Minibinder variants against a polymerase beta nucleotidyltransferase domain protein

The target was a polymerase beta nucleotidyltransferase domain-containing protein. Its site spanned helices, strands and loops, mixing nonpolar surface with acidic and basic residues.

Target sequence: MNNEKCITKKQAVELVKKFIEFELDKELWYQNIKEYLSAVIFYGSVAKGINRADSDIDILFFLPLEIEEKYTTGEYVYRFEEKEINIVIRSIERLRKIAVEKNDEFQKEIFRESEIIWSKDEEVAELISIINS

Starting minibinder, 91 residues: MTPAELAQRRRVIDALASFLKHGKDLTSFRRKVGIRLGHSDEANDLIKEIFALVERGASEEEIRAVVERLVESLPNRDVNLLERLIAKHSQ

Structure prediction before any mutation:
Amino acid sequence: MNNEKCITKKQAVELVKKFIEFELDKELWYQNIKEYLSAVIFYGSVAKGINRADSDIDILFFLPLEIEEKYTTGEYVYRFEEKEINIVIRSIERLRKIAVEKNDEFQKEIFRESEIIWSKDEEVAELISIINS
Amino acid sequence: MTPAELAQRRRVIDALASFLKHGKDLTSFRRKVGIRLGHSDEANDLIKEIFALVERGASEEEIRAVVERLVESLPNRDVNLLERLIAKHSQ
Repeated sequence: MNNEKCITKKQAVELVKKFIEFELDKELWYQNIKEYLSAVIFYGSVAKGINRADSDIDILFFLPLEIEEKYTTGEYVYRFEEKEINIVIRSIERLRKIAVEKNDEFQKEIFRESEIIWSKDEEVAELISIINS
Repeated sequence: MTPAELAQRRRVIDALASFLKHGKDLTSFRRKVGIRLGHSDEANDLIKEIFALVERGASEEEIRAVVERLVESLPNRDVNLLERLIAKHSQ
């Protein structure tokens, strides 16, 4: 194992903001959906603080269901400043469902210790709080 | 479905069943599969069934049967994603 520094949550937030501004904003698919975004969050090892120096940066984009259905592809993988950045698109309606589902531990585990990079209102934070309760 | 798409699905089914039975780093894989493919109730249910089989040490054949149902239910773009995830975690 190398003694390379692991990216911190704060550093990852700044890297993602830079990536969105300088690389992602050029992508046609992003231009078509960015006005509809409800939130952007981290998940995965960086969000949980257990990342390695070579860990990916995992982020979620939340959109309304009717828009998400049109633009979900599963192929939003980029390299930026020596990091692989993985973007997953989901509906806020799906997050609402996960928050109330008593038996969906599999999906809830994904959101435990996730961190909000940006959101337009308090709903995502409230839903994640419910998932963590 | 084209012959190339069918061949890809067979390849993905085989690779996933083998990786789930014999692979080493399943924790990261489980998390990524859950978020990226768990966007529908059908996919989520099949993924949960697969990992329950893995946890109890089911045979590769038992795992493959549910893996086949999952892969057959996925749109092509999710099959492509799954293939890349398997390759990445099999290194």

All structures and binding outcomes here were predicted by computation, and none was measured.

The starting binder engaged the site with three helices. Helix 2 reached target Y43, D56, D58, R90 and E109, helix 3 lay against target D104, F106 and Q107, and helix 5 met target T73, E75 and E84. Each variant was made from the best design so far, the parent, and compared with it. Mutations always refer to the binder.

The first variant combined R31->W in helix 2 with H39->Y in the following loop. R31 had rested on target G44, and H39 had only grazed target R90 and R94. Bearing both substitutions, the binder was predicted to bind more strongly, and it became the parent. W31 spread over target G44, S45, K48 and I50, while Y39 lay against target T72 and made a backbone hydrogen bond to R94. Binder G38 and D41 lost their links to that arginine. The added aromatic packing probably outweighed the losses, though neither mutation could be credited alone.

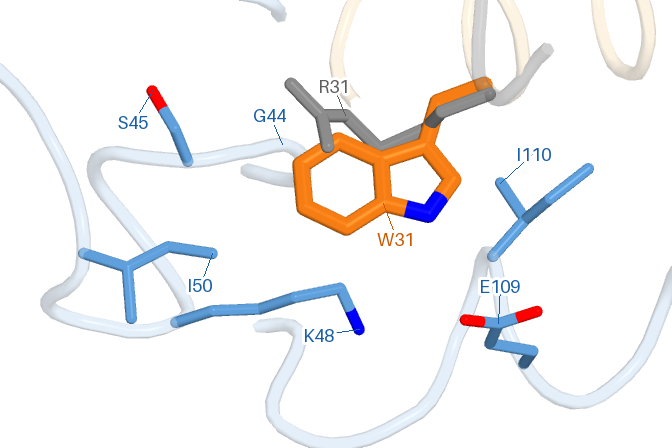
R31->W beside target G44, S45, K48 and I50, with the old side chain gray, the new one orange and target residues blue. The close-ups each come from a single predicted structure, whose polar contacts are dashed; the text goes by what most predictions agree on, which may be fewer bonds.

G38->K put a long side chain on a helix 2 glycine that had brushed target Q107. In this variant, predicted recognition of the target was poorer than in the parent. The binder could not be placed reliably, so its contacts offered no explanation.

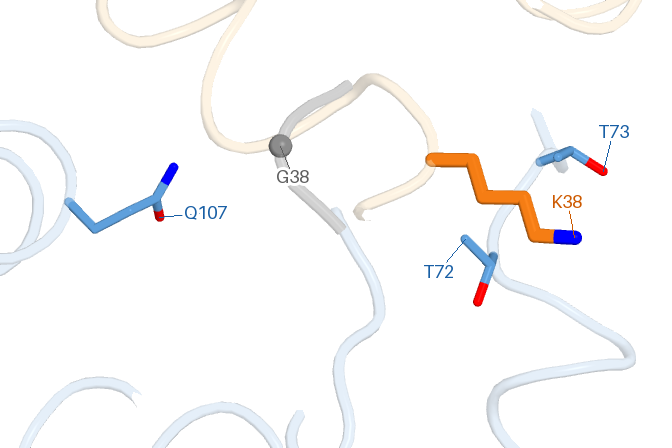
G38->K laid onto the parent's pose, with target T72, T73 and Q107.

K48->Q changed a helix 3 lysine that formed a salt bridge with target D104 and leaned on F106. The mutation was expected to leave the complex about as stable, and the parent stayed. Glutamine kept the F106 contact and hydrogen-bonded to D104, apparently an adequate substitute for the charge pair.

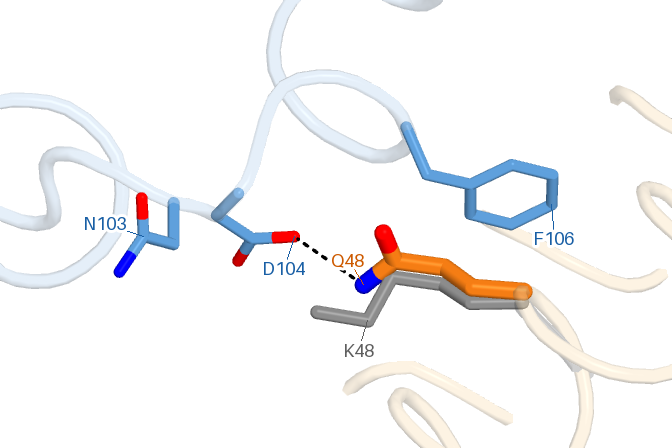
Binder K48->Q with target N103, D104 and F106.

I35->A shortened a helix 2 residue that touched target Y43, L60, V88, I110 and F111. With this substitution, the binder was modelled to bind more strongly, and A35 was carried forward. Alanine kept only the Y43 and I110 packing, along with the backbone hydrogen bond to target R90. Binder D41 regained its salt bridge to target R94, while binder R36 left target V88 and binder N44 lost its bond to target D104. Isoleucine may have been too bulky for the helix to seat well, despite touching more residues.

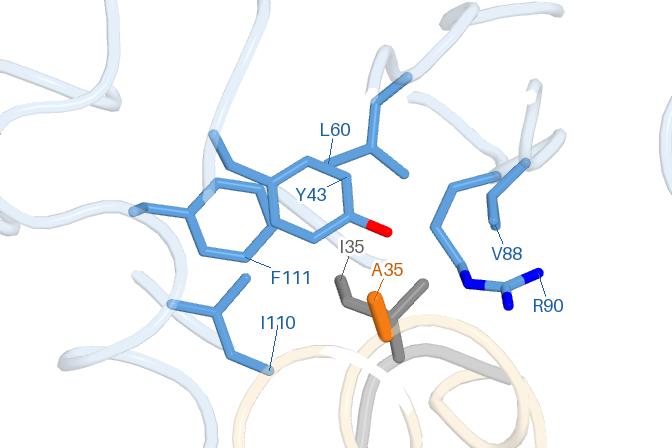
I35->A among target Y43, L60, V88, R90, I110 and F111.

R77->A removed a helix 5 arginine lying against target T73. Computed recognition improved, and this variant became the parent. A77 made only glancing contact, but binder R36 now lay against target T73 and hydrogen-bonded to its backbone, and binder N44 recovered target D104. The long arginine had possibly crowded this target loop.

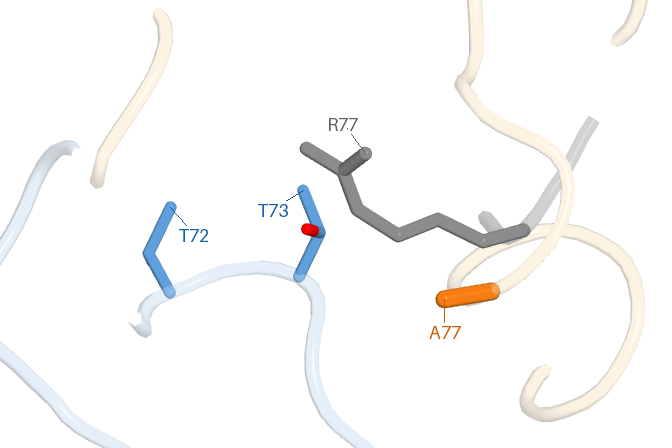
R77->A with target T72 and T73.

Y39->D replaced the loop tyrosine that covered target T72 and bonded through its backbone to R94. This was expected to weaken the complex, so Y39 stayed. Aspartate formed a salt bridge with target R90 but sat close to target E68, and binder R36 lost its hold on target T73 and G74. Repulsion between the acids and loss of the ring probably cost more than the new pair returned.

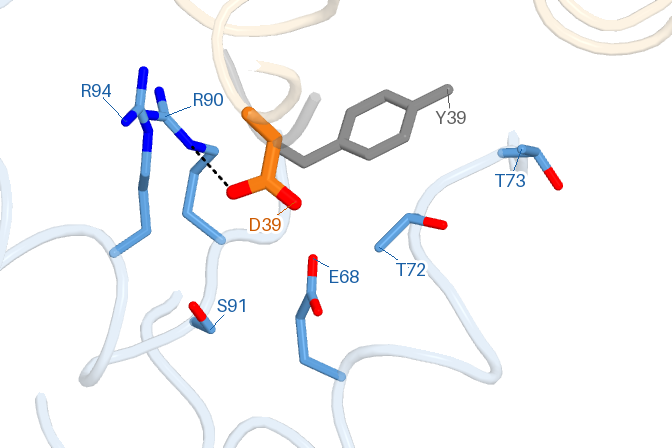
Y39->D with target E68, T72, R90 and R94.

A77->G trimmed the alanine that skimmed target T73 and E75. Bearing glycine, the binder had about the same predicted strength, and A77 was retained. G77 made no lasting contact, suggesting that the earlier gain had come from removing arginine more than from adding alanine.

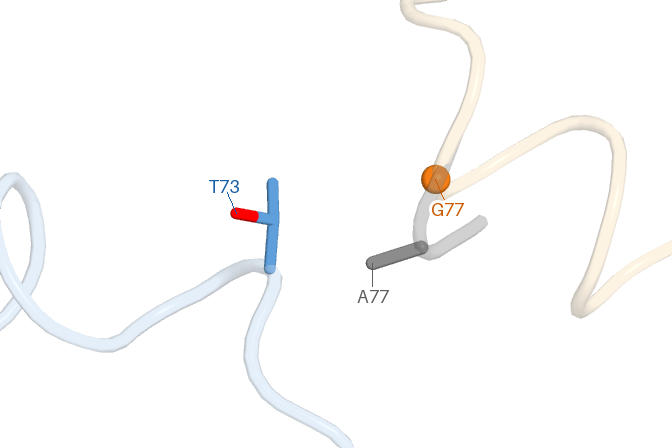
A77->G beside target T73.

A35->T and R84->P were made together. A35 had touched target Y43 and I110, while R84, in helix 5, lay on target V77 and paired with E84. In this variant, predicted recognition was far poorer, and neither mutation was kept. T35 contacted target Y43, L60 and V88, P84 had no stable partner, and binder R36 lost target T73 and G74. Proline may have disturbed its helix, and branched threonine may have restored crowding, but their effects could not be separated.

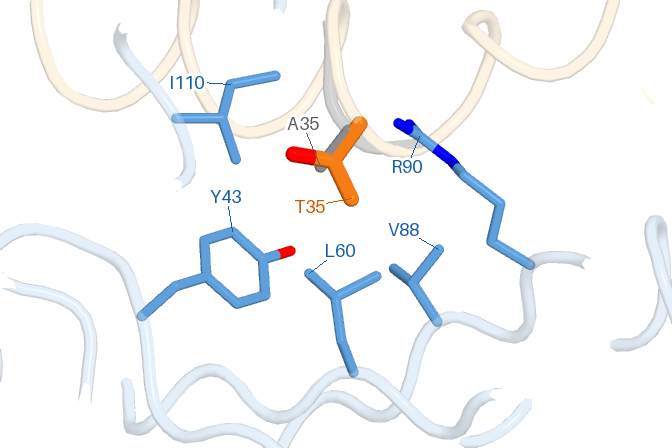
A35->T with target Y43, L60, V88, R90 and I110.

R36->L and D41->L replaced two charged residues. R36 had hydrogen-bonded to the backbone of target T73 and G74, and D41, in helix 3, had paired with target R94 and K97. The pair was expected to weaken the complex greatly and was dropped. L36 just reached target V88, and L41 held nothing steadily. Binder A35 also lost target I110, and binder Y39 its bond to target R94. Leucine could replace none of the polar contacts, a likely cause, though each mutation's share was unknown.

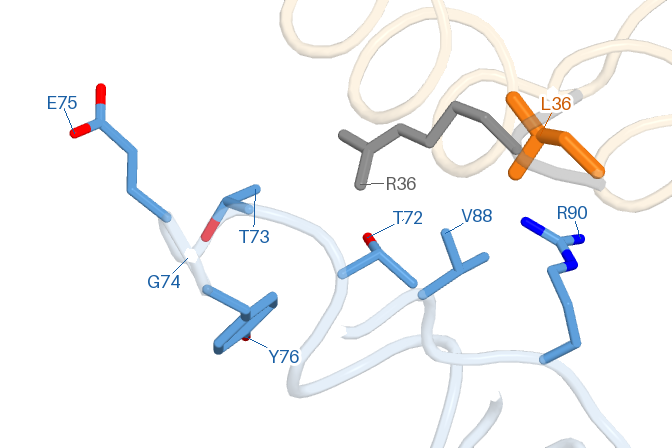
R36->L with target T73, G74, V88 and R90.

R84->F exchanged the arginine at target V77 and E84 for a nonpolar ring. With this substitution, the binder was predicted to bind less strongly, and the parent stood. F84 only brushed V77, and its inability to bond with the target's carboxylate probably explained the decline.

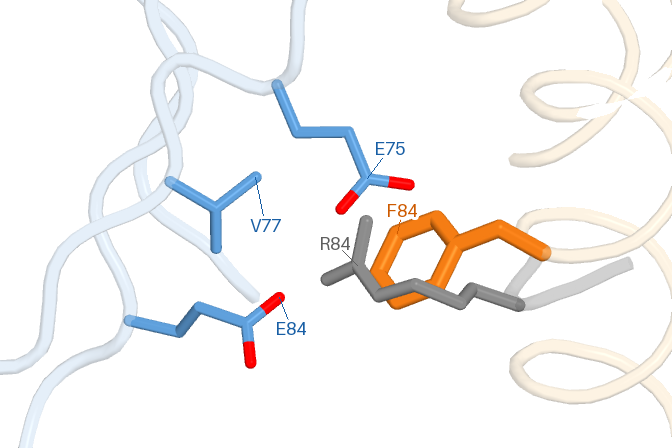
Binder R84->F with target E75, V77 and E84.

R84->H put a polar ring in place of the same arginine. Modelled recognition was about equal to that of the parent, which kept R84. Histidine hydrogen-bonded to target E84, and binder N80 gained a hydrogen bond to target E75. Set beside phenylalanine, this suggested that a polar partner for the acid mattered more than a full salt bridge.

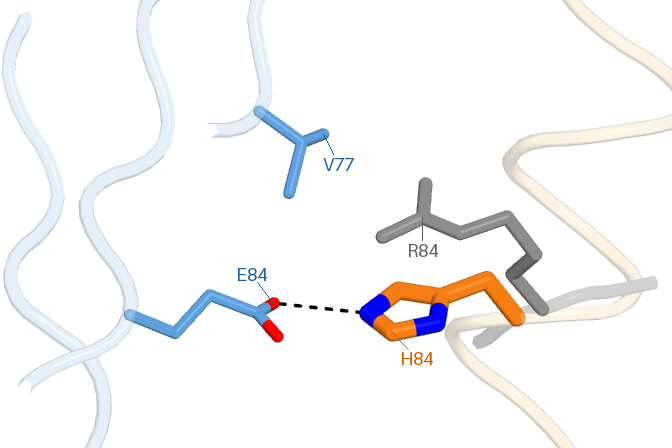
Binder R84->H with target V77 and E84.

N44->G removed a helix 3 amide that hydrogen-bonded to target D104 and Q107 and lay against the latter. The mutation was expected to weaken the complex greatly, and N44 stayed. Glycine made no persistent contact, and binder R36 shifted from target T73 and G74 to V88. The amide likely anchored this helix, and glycine's flexibility may have added to the cost.

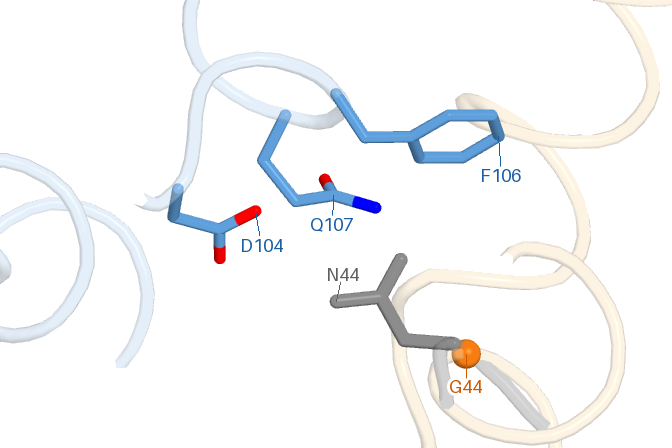
N44->G with target D104, F106 and Q107.

R36->Y replaced the helix 2 arginine bonded to the backbone of target T73 and G74. Bearing tyrosine, the binder was computed to bind with roughly unchanged strength, so R36 remained. Y36 settled on target V88 and made a backbone hydrogen bond to R90, apparently trading one set of contacts for another of similar worth.

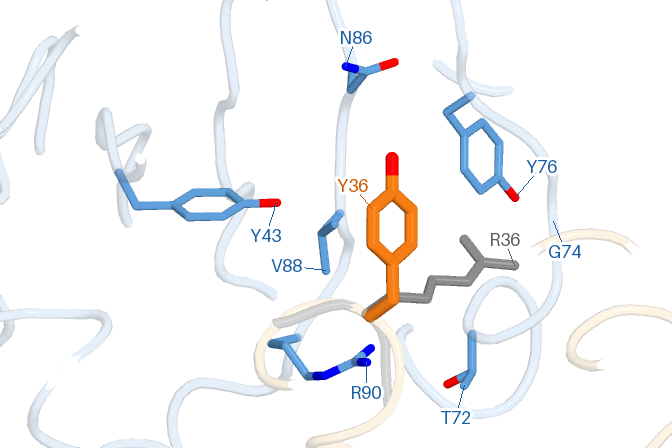
R36->Y with target Y43, G74, V88 and R90.

K32->N changed the helix 2 lysine that bridged target D56 and D58. In this variant, predicted recognition was poorer, and K32 was kept. Asparagine scarcely reached target Y43 and D58, and binder R36 lost target T73 and G74, although binder W31 and Y39 gained some packing. A short, neutral amide was probably a poor match for two neighboring acids.

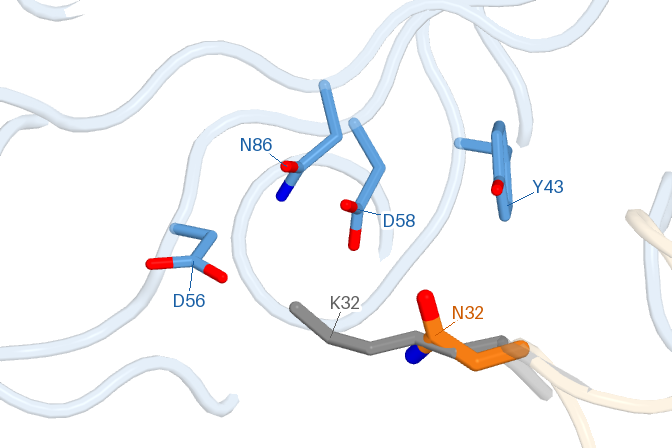
K32->N with target Y43, D56, D58 and N86.

L81->W enlarged a helix 5 leucine in faint contact with target E75. This was expected to strengthen the complex, and the variant became the parent. Tryptophan still only grazed E75. Elsewhere, binder G38 regained its backbone hydrogen bond to target R94, and binder A35 lost target I110. A small shift in seating was possible, but the contacts did not clearly explain the gain.

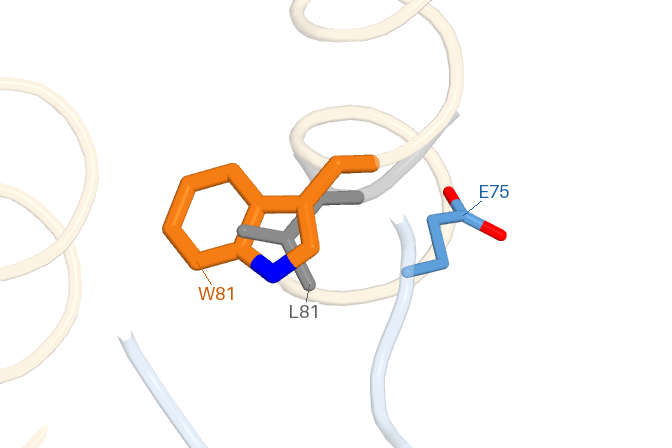
L81->W beside target E75.

G34->A added a methyl group where the helix 2 backbone hydrogen-bonded to target Q107. With alanine there, predicted binding was about the same, and G34 stayed. A34 kept the bond and touched target F106 and I110, so there seemed to be room for a methyl but little benefit from it.

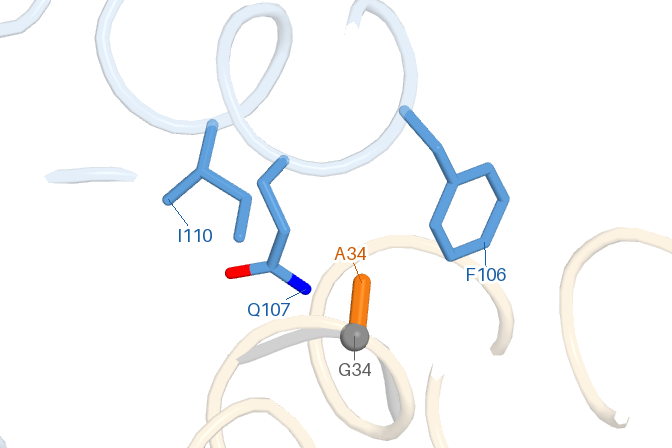
G34->A with target F106, Q107 and I110.

K48->D reversed the charge of the binder lysine at target D104 and F106. Computed recognition was poorer than in the parent, which was retained. D48 lost the salt bridge and hardly reached F106. Binder N44 also lost target D104, and binder F51 came off target F106. Since neutral glutamine had been tolerated, the likely faults were the shorter reach and a negative charge near an acid.

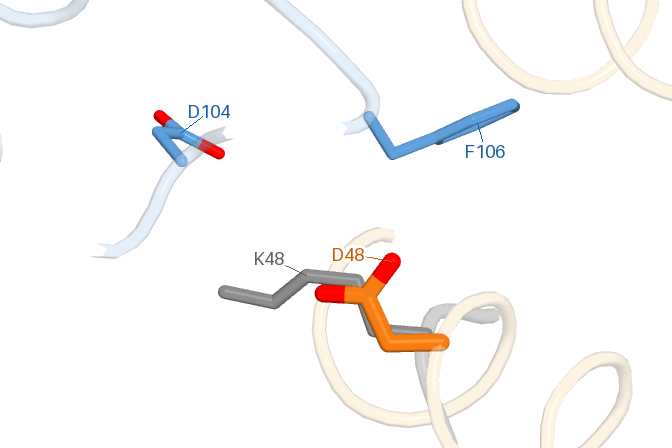
Binder K48->D with target D104 and F106.

W81->F reduced the ring that skimmed target E75. The mutation was expected to leave the complex essentially unchanged, and W81 stayed. F81 had no consistent target contact, hinting that any advantage of an aromatic residue over leucine here was indirect.

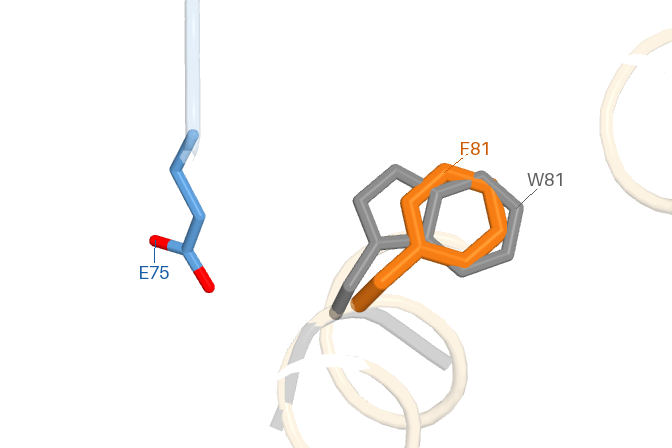
W81->F beside target E75.

A35->G removed the methyl group resting on target Y43. Bearing this substitution, the binder was predicted to bind far less strongly, and A35 was kept. Glycine retained only the backbone hydrogen bond to target R90. Alanine thus appeared to balance two needs, being small enough to fit while still covering Y43 and supporting the helix.

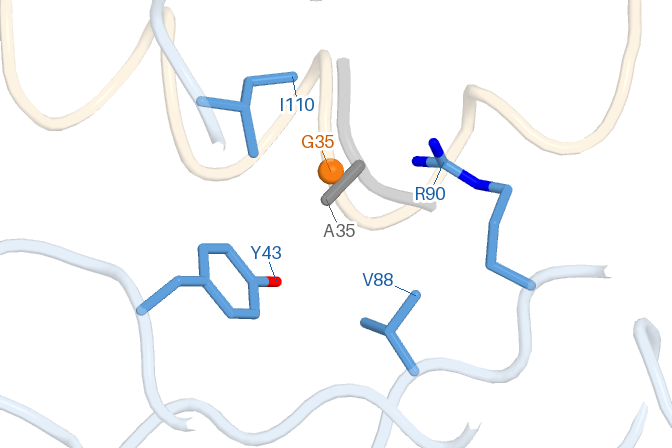
A35->G with target Y43, V88, R90 and I110.

The best design overall carried R31->W, I35->A, H39->Y, R77->A and L81->W. Its predicted binding was far better than that of the start, and its interface was modelled with confidence.

Final sequence: MTPAELAQRRRVIDALASFLKHGKDLTSFRWKVGARLGYSDEANDLIKEIFALVERGASEEEIRAVVERLVESLPNADVNWLERLIAKHSQ

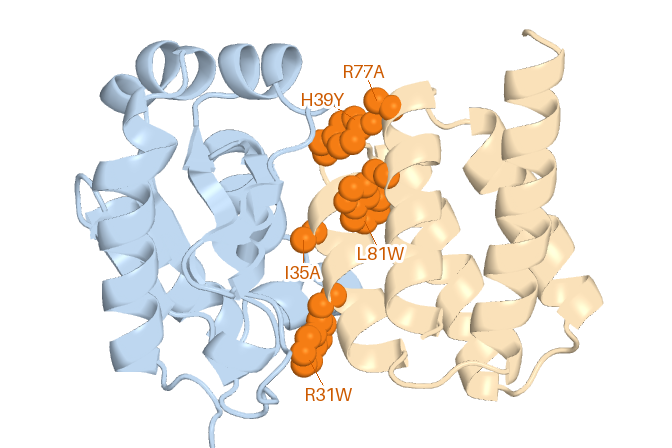
The whole final complex, with the target pale blue, the binder pale orange and side chains that differ from the start as orange spheres.

Taken together, the predictions favored a closely seated helix 2, with alanine at binder position 35 against target Y43 and lysine at 32 for target D56 and D58. They favored the pair of W31, over target G44, S45, K48 and I50, and Y39, on target T72, although these were only introduced together. Binder position 36 accepted arginine or tyrosine, and 34 glycine or alanine.

On helix 3, they favored N44 for target D104 and Q107, and a long hydrogen-bond donor, lysine or glutamine, at 48. Binder D41 paired with target R94 and K97 but was never changed alone. Binder R30, I47 and F51 surrounded target F106 and went untested. On helix 5, the preference was for a small residue at 77, an aromatic one at 81, and arginine or histidine at 84 to meet target E75 or E84.

The predictions disfavored glycine at binder positions 35 and 44, aspartate at 39 and 48 near the target's own acids, asparagine at 32, lysine at 38 and phenylalanine at 84. They also ran strongly against T35 combined with P84, and against leucines at both 36 and 41.